The binder covered a patch of dihydrofolate reductase from Oxalobacteraceae made largely of loops, with a few helical positions among them. Leucine, isoleucine and proline side chains shared this surface with the positive charges of arginine and lysine.

Target sequence: MTYDPSQSTTTPRLTLVVAIDAQRGIGVNNTLPWRLPEDLAHFKRVTTGHPIIMGRKTFDSIGRPLPNRRNIVVTRNPDWRHDGVDAVGSLADALALVGHEPAFIIGGAQIFNESMALADQLIVTEIDHTFACDTFFPPLATGEWAESARVRHHSDTNNFDYAFVTYSRLK

The starting design was a 71-residue minibinder: GEEERQKKLKMLDKYATQMFMIAFQIDTVLEKAADKGGYMPEDDREYLISKINEFVDVLKKYLKIYAEVVQ

This is the structural model for those sequences.
């Protein structure tokens, strides 16, 4: 009764949320190369109620703060501001702002690269198709991550398979 | 020629992806309004109208290119 397993070892503090193609591509010209509504719905479900941390270019893509979650934007421009957004100068400042709350990194590539070493969970949509991408998600270091869940799907409209995959950091 | 046709097919795909992202932006504002019992501040209404107009503009470009490809 006094112990809540969801609040203990199974609650990650920092999660990266990303969709990647078969070559680990995440984007082209600051936009997604695919049209997968199921992934956007999954992204919203996973992050609702939790802080989201993103780079400014990712925020520009989204256009407005996502409702029902704290929107944190990392930018080097100290004058950048947007109603409904907490603007900070660094990933370290973003993490200080969220404190002990479970938080989600949602992109782009720069923030993913900076945050990989700090994350304890990855939620990855793996799309079984190759797109022309100019931006990529870092490879996972061998022995550092374990796949803890995989839910397989097929997109009839796109005619490719995809999966929602969870990776947990190994010690 | 075939190179010009492939260029137009890539343009159609690009416009389709633009419309997909605009639809996501529209859905974001509508989700916010639904959470507030349908209330939509003036700024959000203006944004929504602007995004609907943007969607229509991209759709017109798409249909123009589509007509050229299917001929």

The binder's first helix ran across the patch from the target's Arg35 to its Asn68, while the second helix met the target's Arg64. All structures and binding outcomes described here were computed, and none was measured. Each substitution was made in the working design, the best sequence up to that point, and compared with it.

## Trial 1: D35E

D35E lengthened Asp35, a residue on the binder's first helix that hydrogen-bonded to the target's Asn68. Checked in silico, the substitution looked like a wash, and it was not kept. Glu35 gave up the hydrogen bond and rested against the target's Pro67. Either the two contacts were of similar value or neither contributed much.

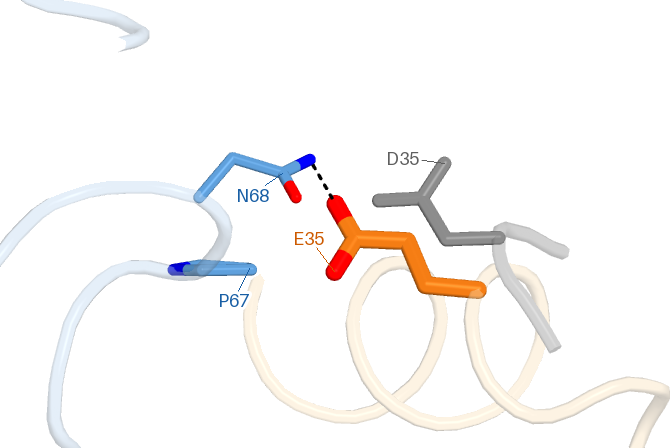
D35E beside the target's Pro67 and Asn68, with the old side chain in gray, the new one in orange and target residues in blue. Throughout, dashed lines are the polar contacts of just the one model drawn; the description keeps to bonds found in a majority of the models.

## Trial 2: F20Y

F20Y added a hydroxyl to Phe20, whose ring projected from the first helix onto the target's Arg35, Leu36, Pro37 and Leu40. Scoring placed its predicted binding below that of the working design. Tyr20 traded packing against Leu36 for a hydrogen bond to that residue's backbone and kept the other contacts. The bond may not have repaid the cost of stripping water from the hydroxyl.

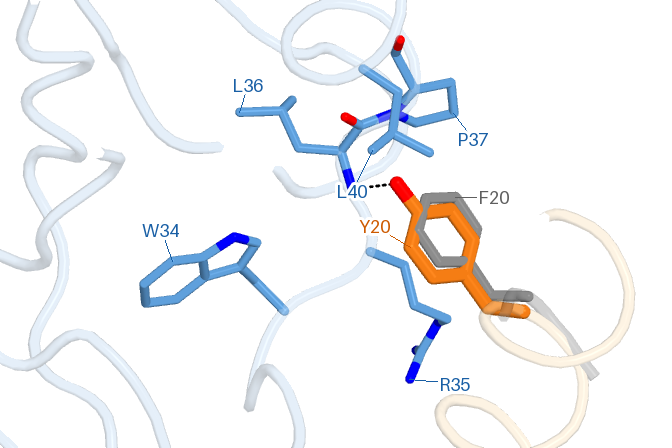
F20Y among the target's Trp34, Arg35, Leu36, Pro37 and Leu40.

## Trial 3: Q25M

Gln25, on the first helix, hydrogen-bonded to the backbone of the target's Ser61, and Q25M replaced its amide with a thioether. The bottom line was much poorer predicted binding. The variant could not be placed reliably on the target. Methionine has a similar reach but cannot donate a side-chain hydrogen bond, which suggests that the amide helped to locate the helix.

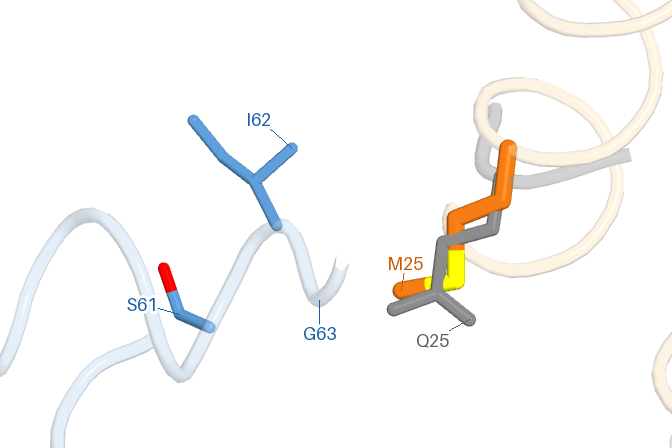
Q25M near the target's Ser61, Ile62 and Gly63.

## Trial 4: Y47L

Y47L removed the ring of Tyr47, which lay on the binder's second helix against the target's Arg64. In silico, this looked like a severe downgrade. No dependable model of the complex emerged. A flat aromatic face suits an arginine side chain, and the shorter, branched leucine probably could not offer the same support.

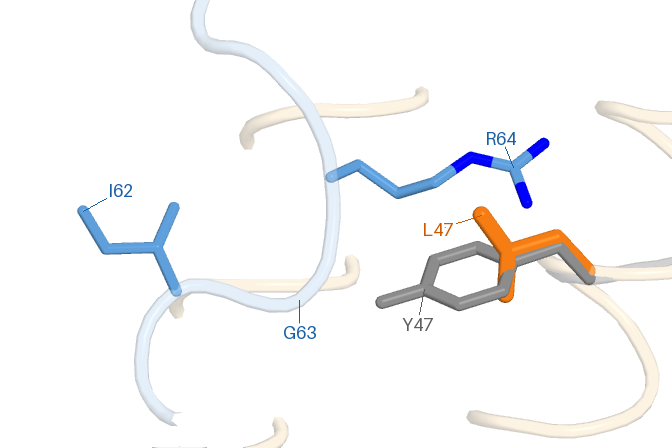
Y47L laid onto the earlier design's pose, with the target's Ile62, Gly63 and Arg64.

## Trial 5: F24R

F24R introduced a positive charge at Phe24, a first-helix residue nestled among the target's Leu40, Lys44, Ile62 and Leu66. The prediction put this variant far below the working design. Its position on the target was left uncertain. Arginine would presumably have been poorly solvated among the aliphatic side chains and repelled by the lysine.

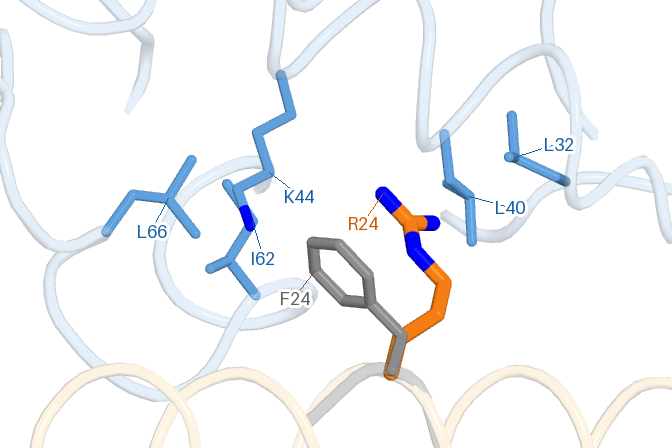
F24R with the target's Leu32, Leu40, Lys44, Ile62 and Leu66.

## Trial 6: F20R

F20R put arginine in place of the binder's Phe20, the ring touching the target's Arg35, Leu36, Pro37 and Leu40. The computed verdict was much weaker binding. There was no trustworthy arrangement from which to read new contacts. Loss of the nonpolar ring was a likely cause, perhaps compounded by a positive charge near Arg35.

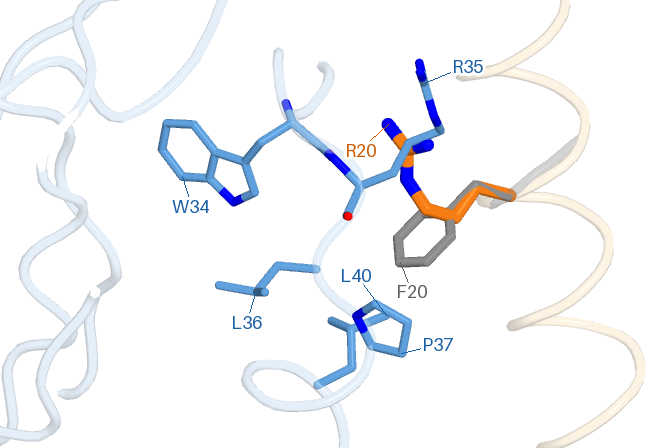
F20R superimposed on the earlier design's pose, with the target's Trp34, Arg35, Leu36, Pro37 and Leu40.

## Trial 7: T28I

Thr28, on the first helix, touched the target's Leu66, and T28I made it larger and wholly nonpolar. Checked computationally, the substitution looked like an upgrade, and it entered the working design. Ile28 kept the Leu66 contact and also reached the target's Ile62 and Arg64. It probably filled this largely hydrophobic space better while preserving the branched shape of threonine.

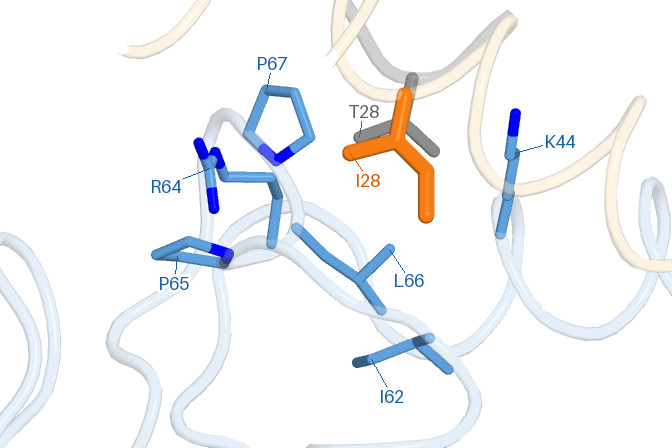
T28I with the target's Lys44, Ile62, Arg64, Pro65, Leu66 and Pro67.

## Trial 8: F20D

F20D placed a short acid where the binder's Phe20 met the target's Arg35, Leu36, Pro37 and Leu40. Scoring left its expected binding far below that of the working design, which now carried Ile28. The modelling settled on no convincing complex. Any attraction to Arg35 was apparently outweighed by losing the ring and bringing a charge to a nonpolar surface.

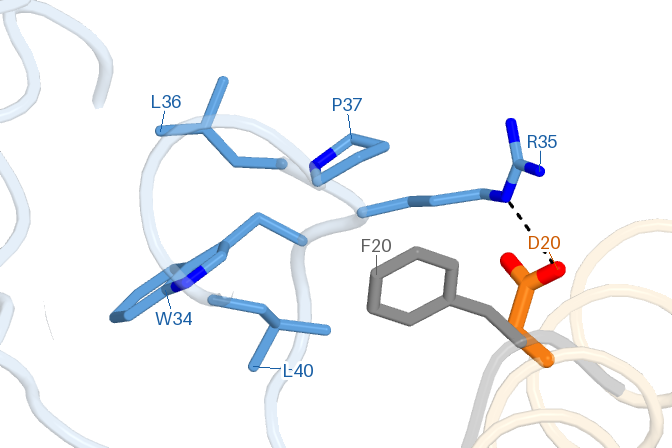
F20D beside the target's Trp34, Arg35, Leu36, Pro37 and Leu40.

## Trial 9: D44N

D44N neutralized Asp44, a second-helix residue that formed a salt bridge with the target's Arg64. The net result was poorer predicted binding. Asn44 still hydrogen-bonded to Arg64, but the charge pairing was gone, as was a hydrogen bond from the backbone of the binder's Asp43 to the same arginine. Aspartate may have held Arg64 where both interactions could form.

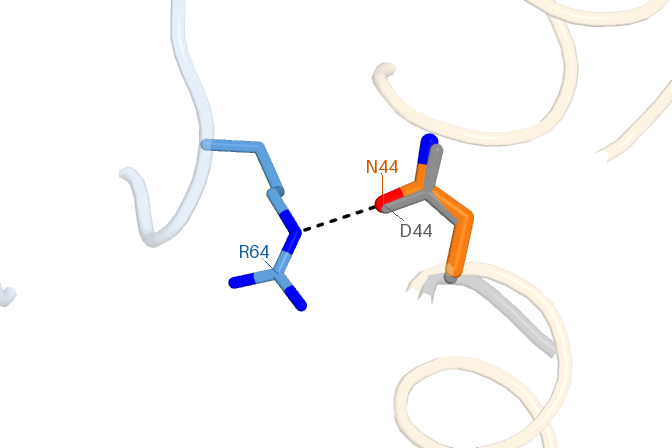
D44N and the target's Arg64.

## Trial 10: I28V

I28V trimmed one carbon from the binder's Ile28, which lay against the target's Ile62, Arg64 and Leu66. The computational check indicated a downgrade, so isoleucine stayed. Val28 touched the same residues, and the contacts alone therefore did not explain the result. The smaller side chain may simply have filled the space less snugly.

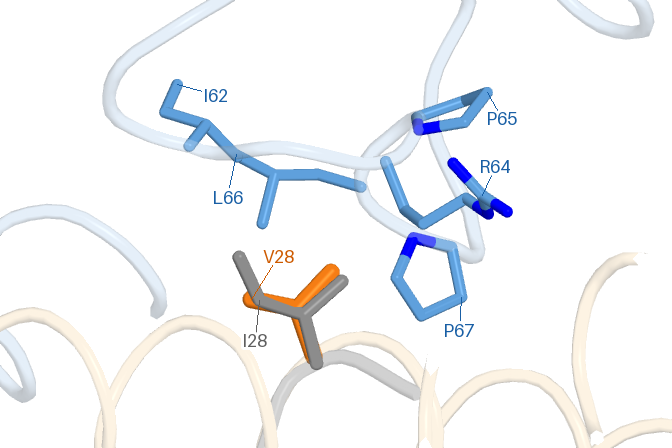
I28V with the target's Ile62, Arg64, Pro65, Leu66 and Pro67.

## Trial 11: M21F

M21F put an aromatic ring at Met21, a first-helix residue that touched the target's Leu32 in the working design. Scoring placed the variant higher in predicted binding, and it became the working design, with both Phe21 and Ile28. Phe21 leaned on the target's Ser61 instead of Leu32, while Ile28 lost contact with the target's Ile62. A rigid ring may have packed more favorably than flexible methionine, although the contact changes offered no clear explanation.

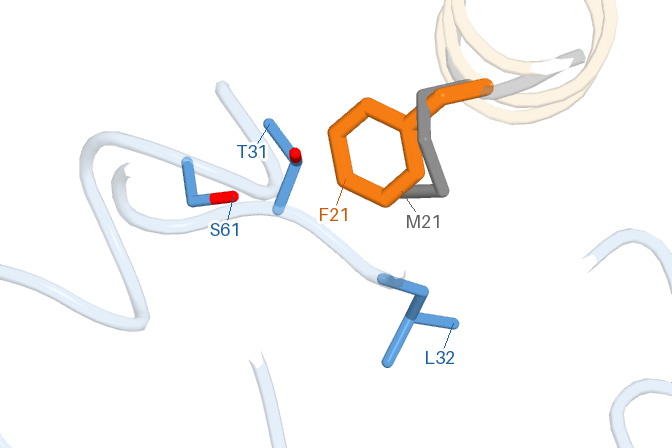
M21F near the target's Thr31, Leu32 and Ser61.

## Trial 12: D13F

D13F replaced Asp13, which engaged the target's Arg35 from the first helix through a salt bridge and a hydrogen bond made by its own backbone. The bottom line was weaker modelled binding. Phe13 kept the backbone bond and lay against the target's Arg35 and Phe131. The added packing seemingly did not make up for the lost charge pair.

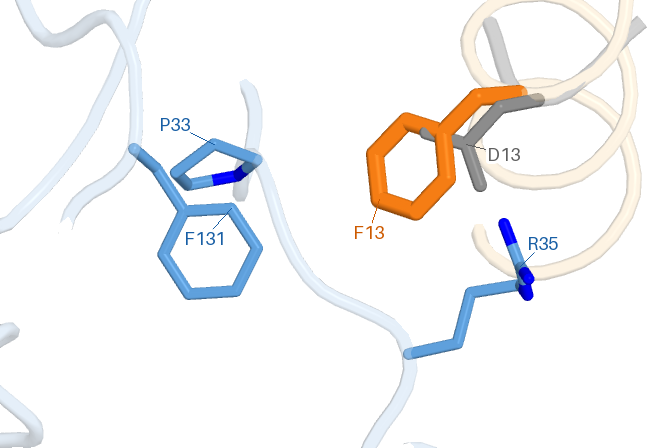
D13F with the target's Pro33, Arg35 and Phe131.

## Trial 13: Q25F

Q25F exchanged the binder's Gln25, the hydrogen-bond partner of the target's Ser61 backbone, for phenylalanine. Examined in silico, it appeared to be a major step down. How the variant would sit on the target was unresolved. Like methionine, phenylalanine lacks the amide, so the missing hydrogen bond was a plausible common cause, though bulk may also have mattered here.

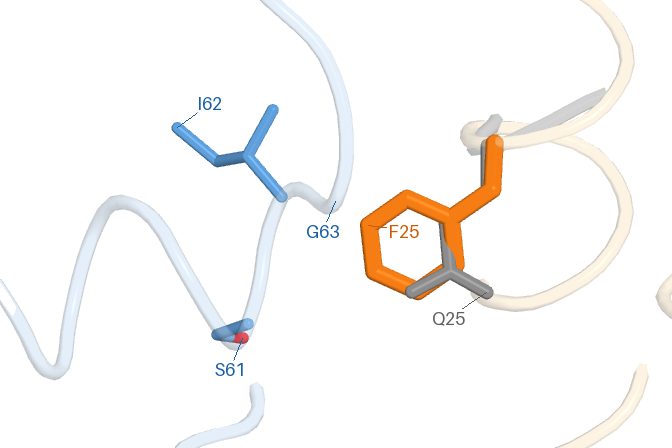
Q25F laid onto the earlier design's pose, with the target's Ser61, Ile62 and Gly63.

## Trial 14: E31K

E31K reversed the charge of Glu31, a first-helix residue that formed a salt bridge with the target's Lys44 and touched its Pro67. The calculation ranked this variant far below the working design. Lys31 sat close to Lys44, and elsewhere the binder's Phe24 and Asp35 lost their respective contacts with the target's Ile62 and Asn68. Repulsion between the lysines probably disturbed the seating of the helix.

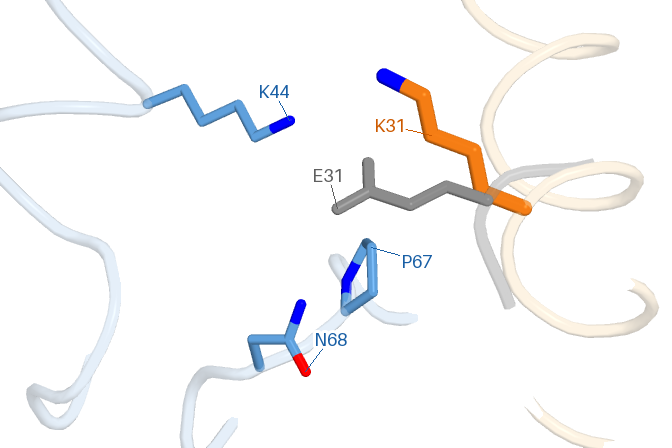
E31K with the target's Lys44, Pro67 and Asn68.

## Trial 15: D35N

D35N removed the charge from the binder's Asp35, which hydrogen-bonded to the target's Asn68. On balance, predicted binding was essentially unaffected, and aspartate was retained. Asn35 preserved the bond, and the binder's Glu31 gained one to Asn68 as well. Together with D35E, this suggested that neither charge nor exact length was critical at this position.

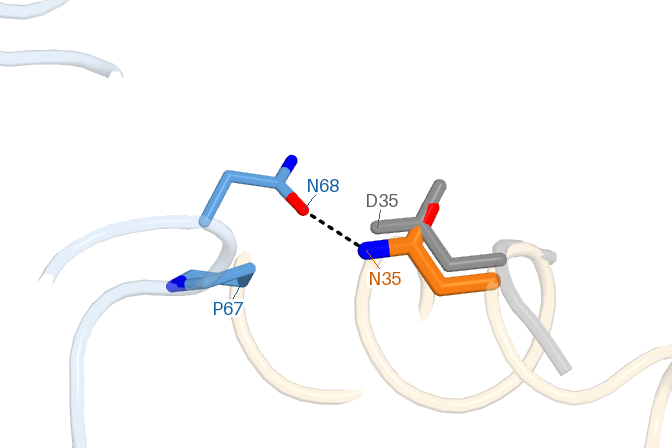
D35N beside the target's Pro67 and Asn68.

## Trial 16: D44E

D44E lengthened the binder's Asp44, the salt-bridge partner of the target's Arg64, without changing its charge. In silico, the substitution looked like a downgrade. Glu44 maintained the salt bridge, but the backbone of the binder's Asp43 again lost its hydrogen bond to Arg64. That loss, shared with D44N, implied that the geometry around the arginine mattered and that charge alone was not enough.

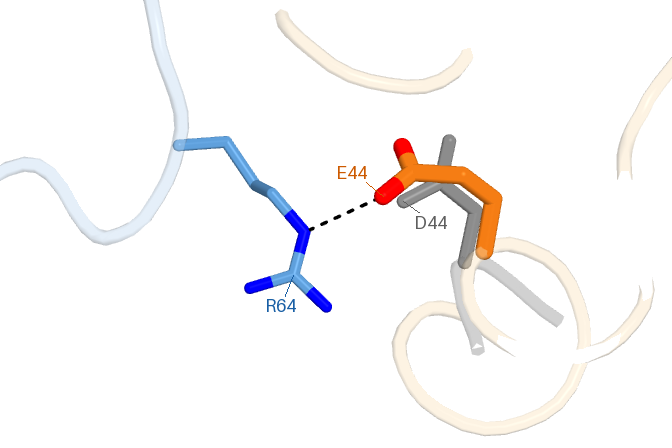
D44E and the target's Arg64.

## Trial 17: F20N

F20N substituted a small, neutral amide for the binder's Phe20, which by then rested on the target's Arg35, Pro37 and Leu40. Scoring put its predicted binding far below that of the working design. Asn20 reached only Arg35, losing both Pro37 and Leu40. Because an uncharged replacement also fared so badly, the missing nonpolar ring was probably the main fault with arginine and aspartate too.

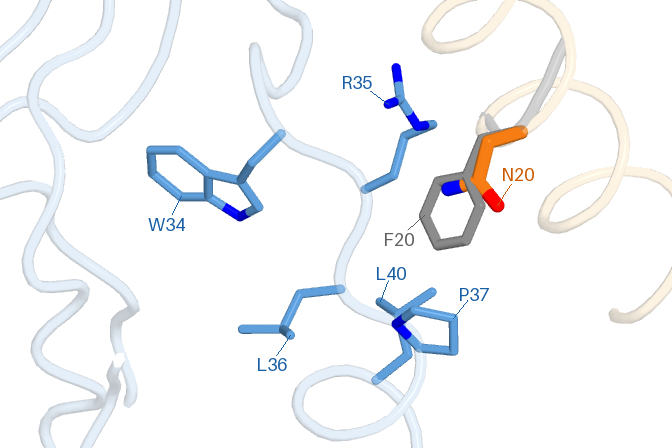
F20N among the target's Trp34, Arg35, Leu36, Pro37 and Leu40.

## The resulting design and the target's preferences

The best design overall carried T28I and M21F. It was predicted to bind better than the starting design, and its interface was modelled with confidence.

Final sequence: GEEERQKKLKMLDKYATQMFFIAFQIDIVLEKAADKGGYMPEDDREYLISKINEFVDVLKKYLKIYAEVVQ

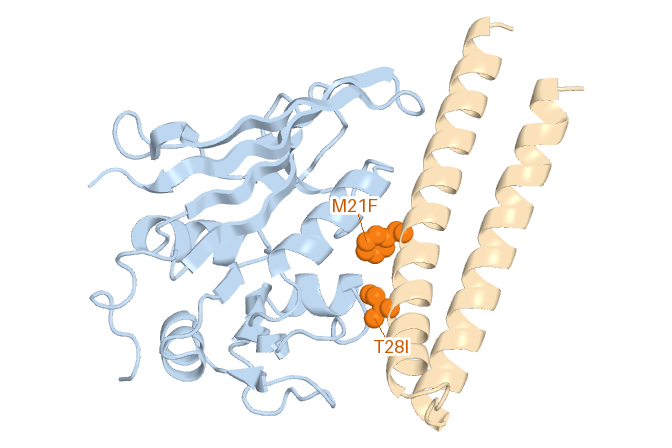
The whole final complex, with the target in pale blue, the binder in pale orange and the changed side chains, Phe21 and Ile28, as orange spheres.

The predictions favored a nonpolar face along the binder's first helix. Phenylalanine suited position 20, over the target's Pro37 and Leu40, and position 24, against its Leu40 and Ile62. Phenylalanine was also preferred to methionine at position 21, beside the target's Ser61, and isoleucine to threonine or valine at position 28, beside its Leu66.

Around that face, the models favored specific polar partners: acids at binder positions 13 and 31 for the target's Arg35 and Lys44, and glutamine at 25 for the backbone of its Ser61. The target's Arg64 was best served from the second helix, by the ring of Tyr47, the short acid of Asp44 and the backbone of Asp43. Binder position 35 was more permissive, accepting aspartate, glutamate or asparagine.

The changes most strongly disfavored in the predictions were charged or small polar residues at binder position 20, arginine at 24, nonpolar residues at 25, a positive charge at 31 and leucine in place of the ring at 47. Even conservative substitutions were best avoided at positions 20 and 44, where an added hydroxyl on the ring, or a longer or neutral version of the acid, lowered predicted binding.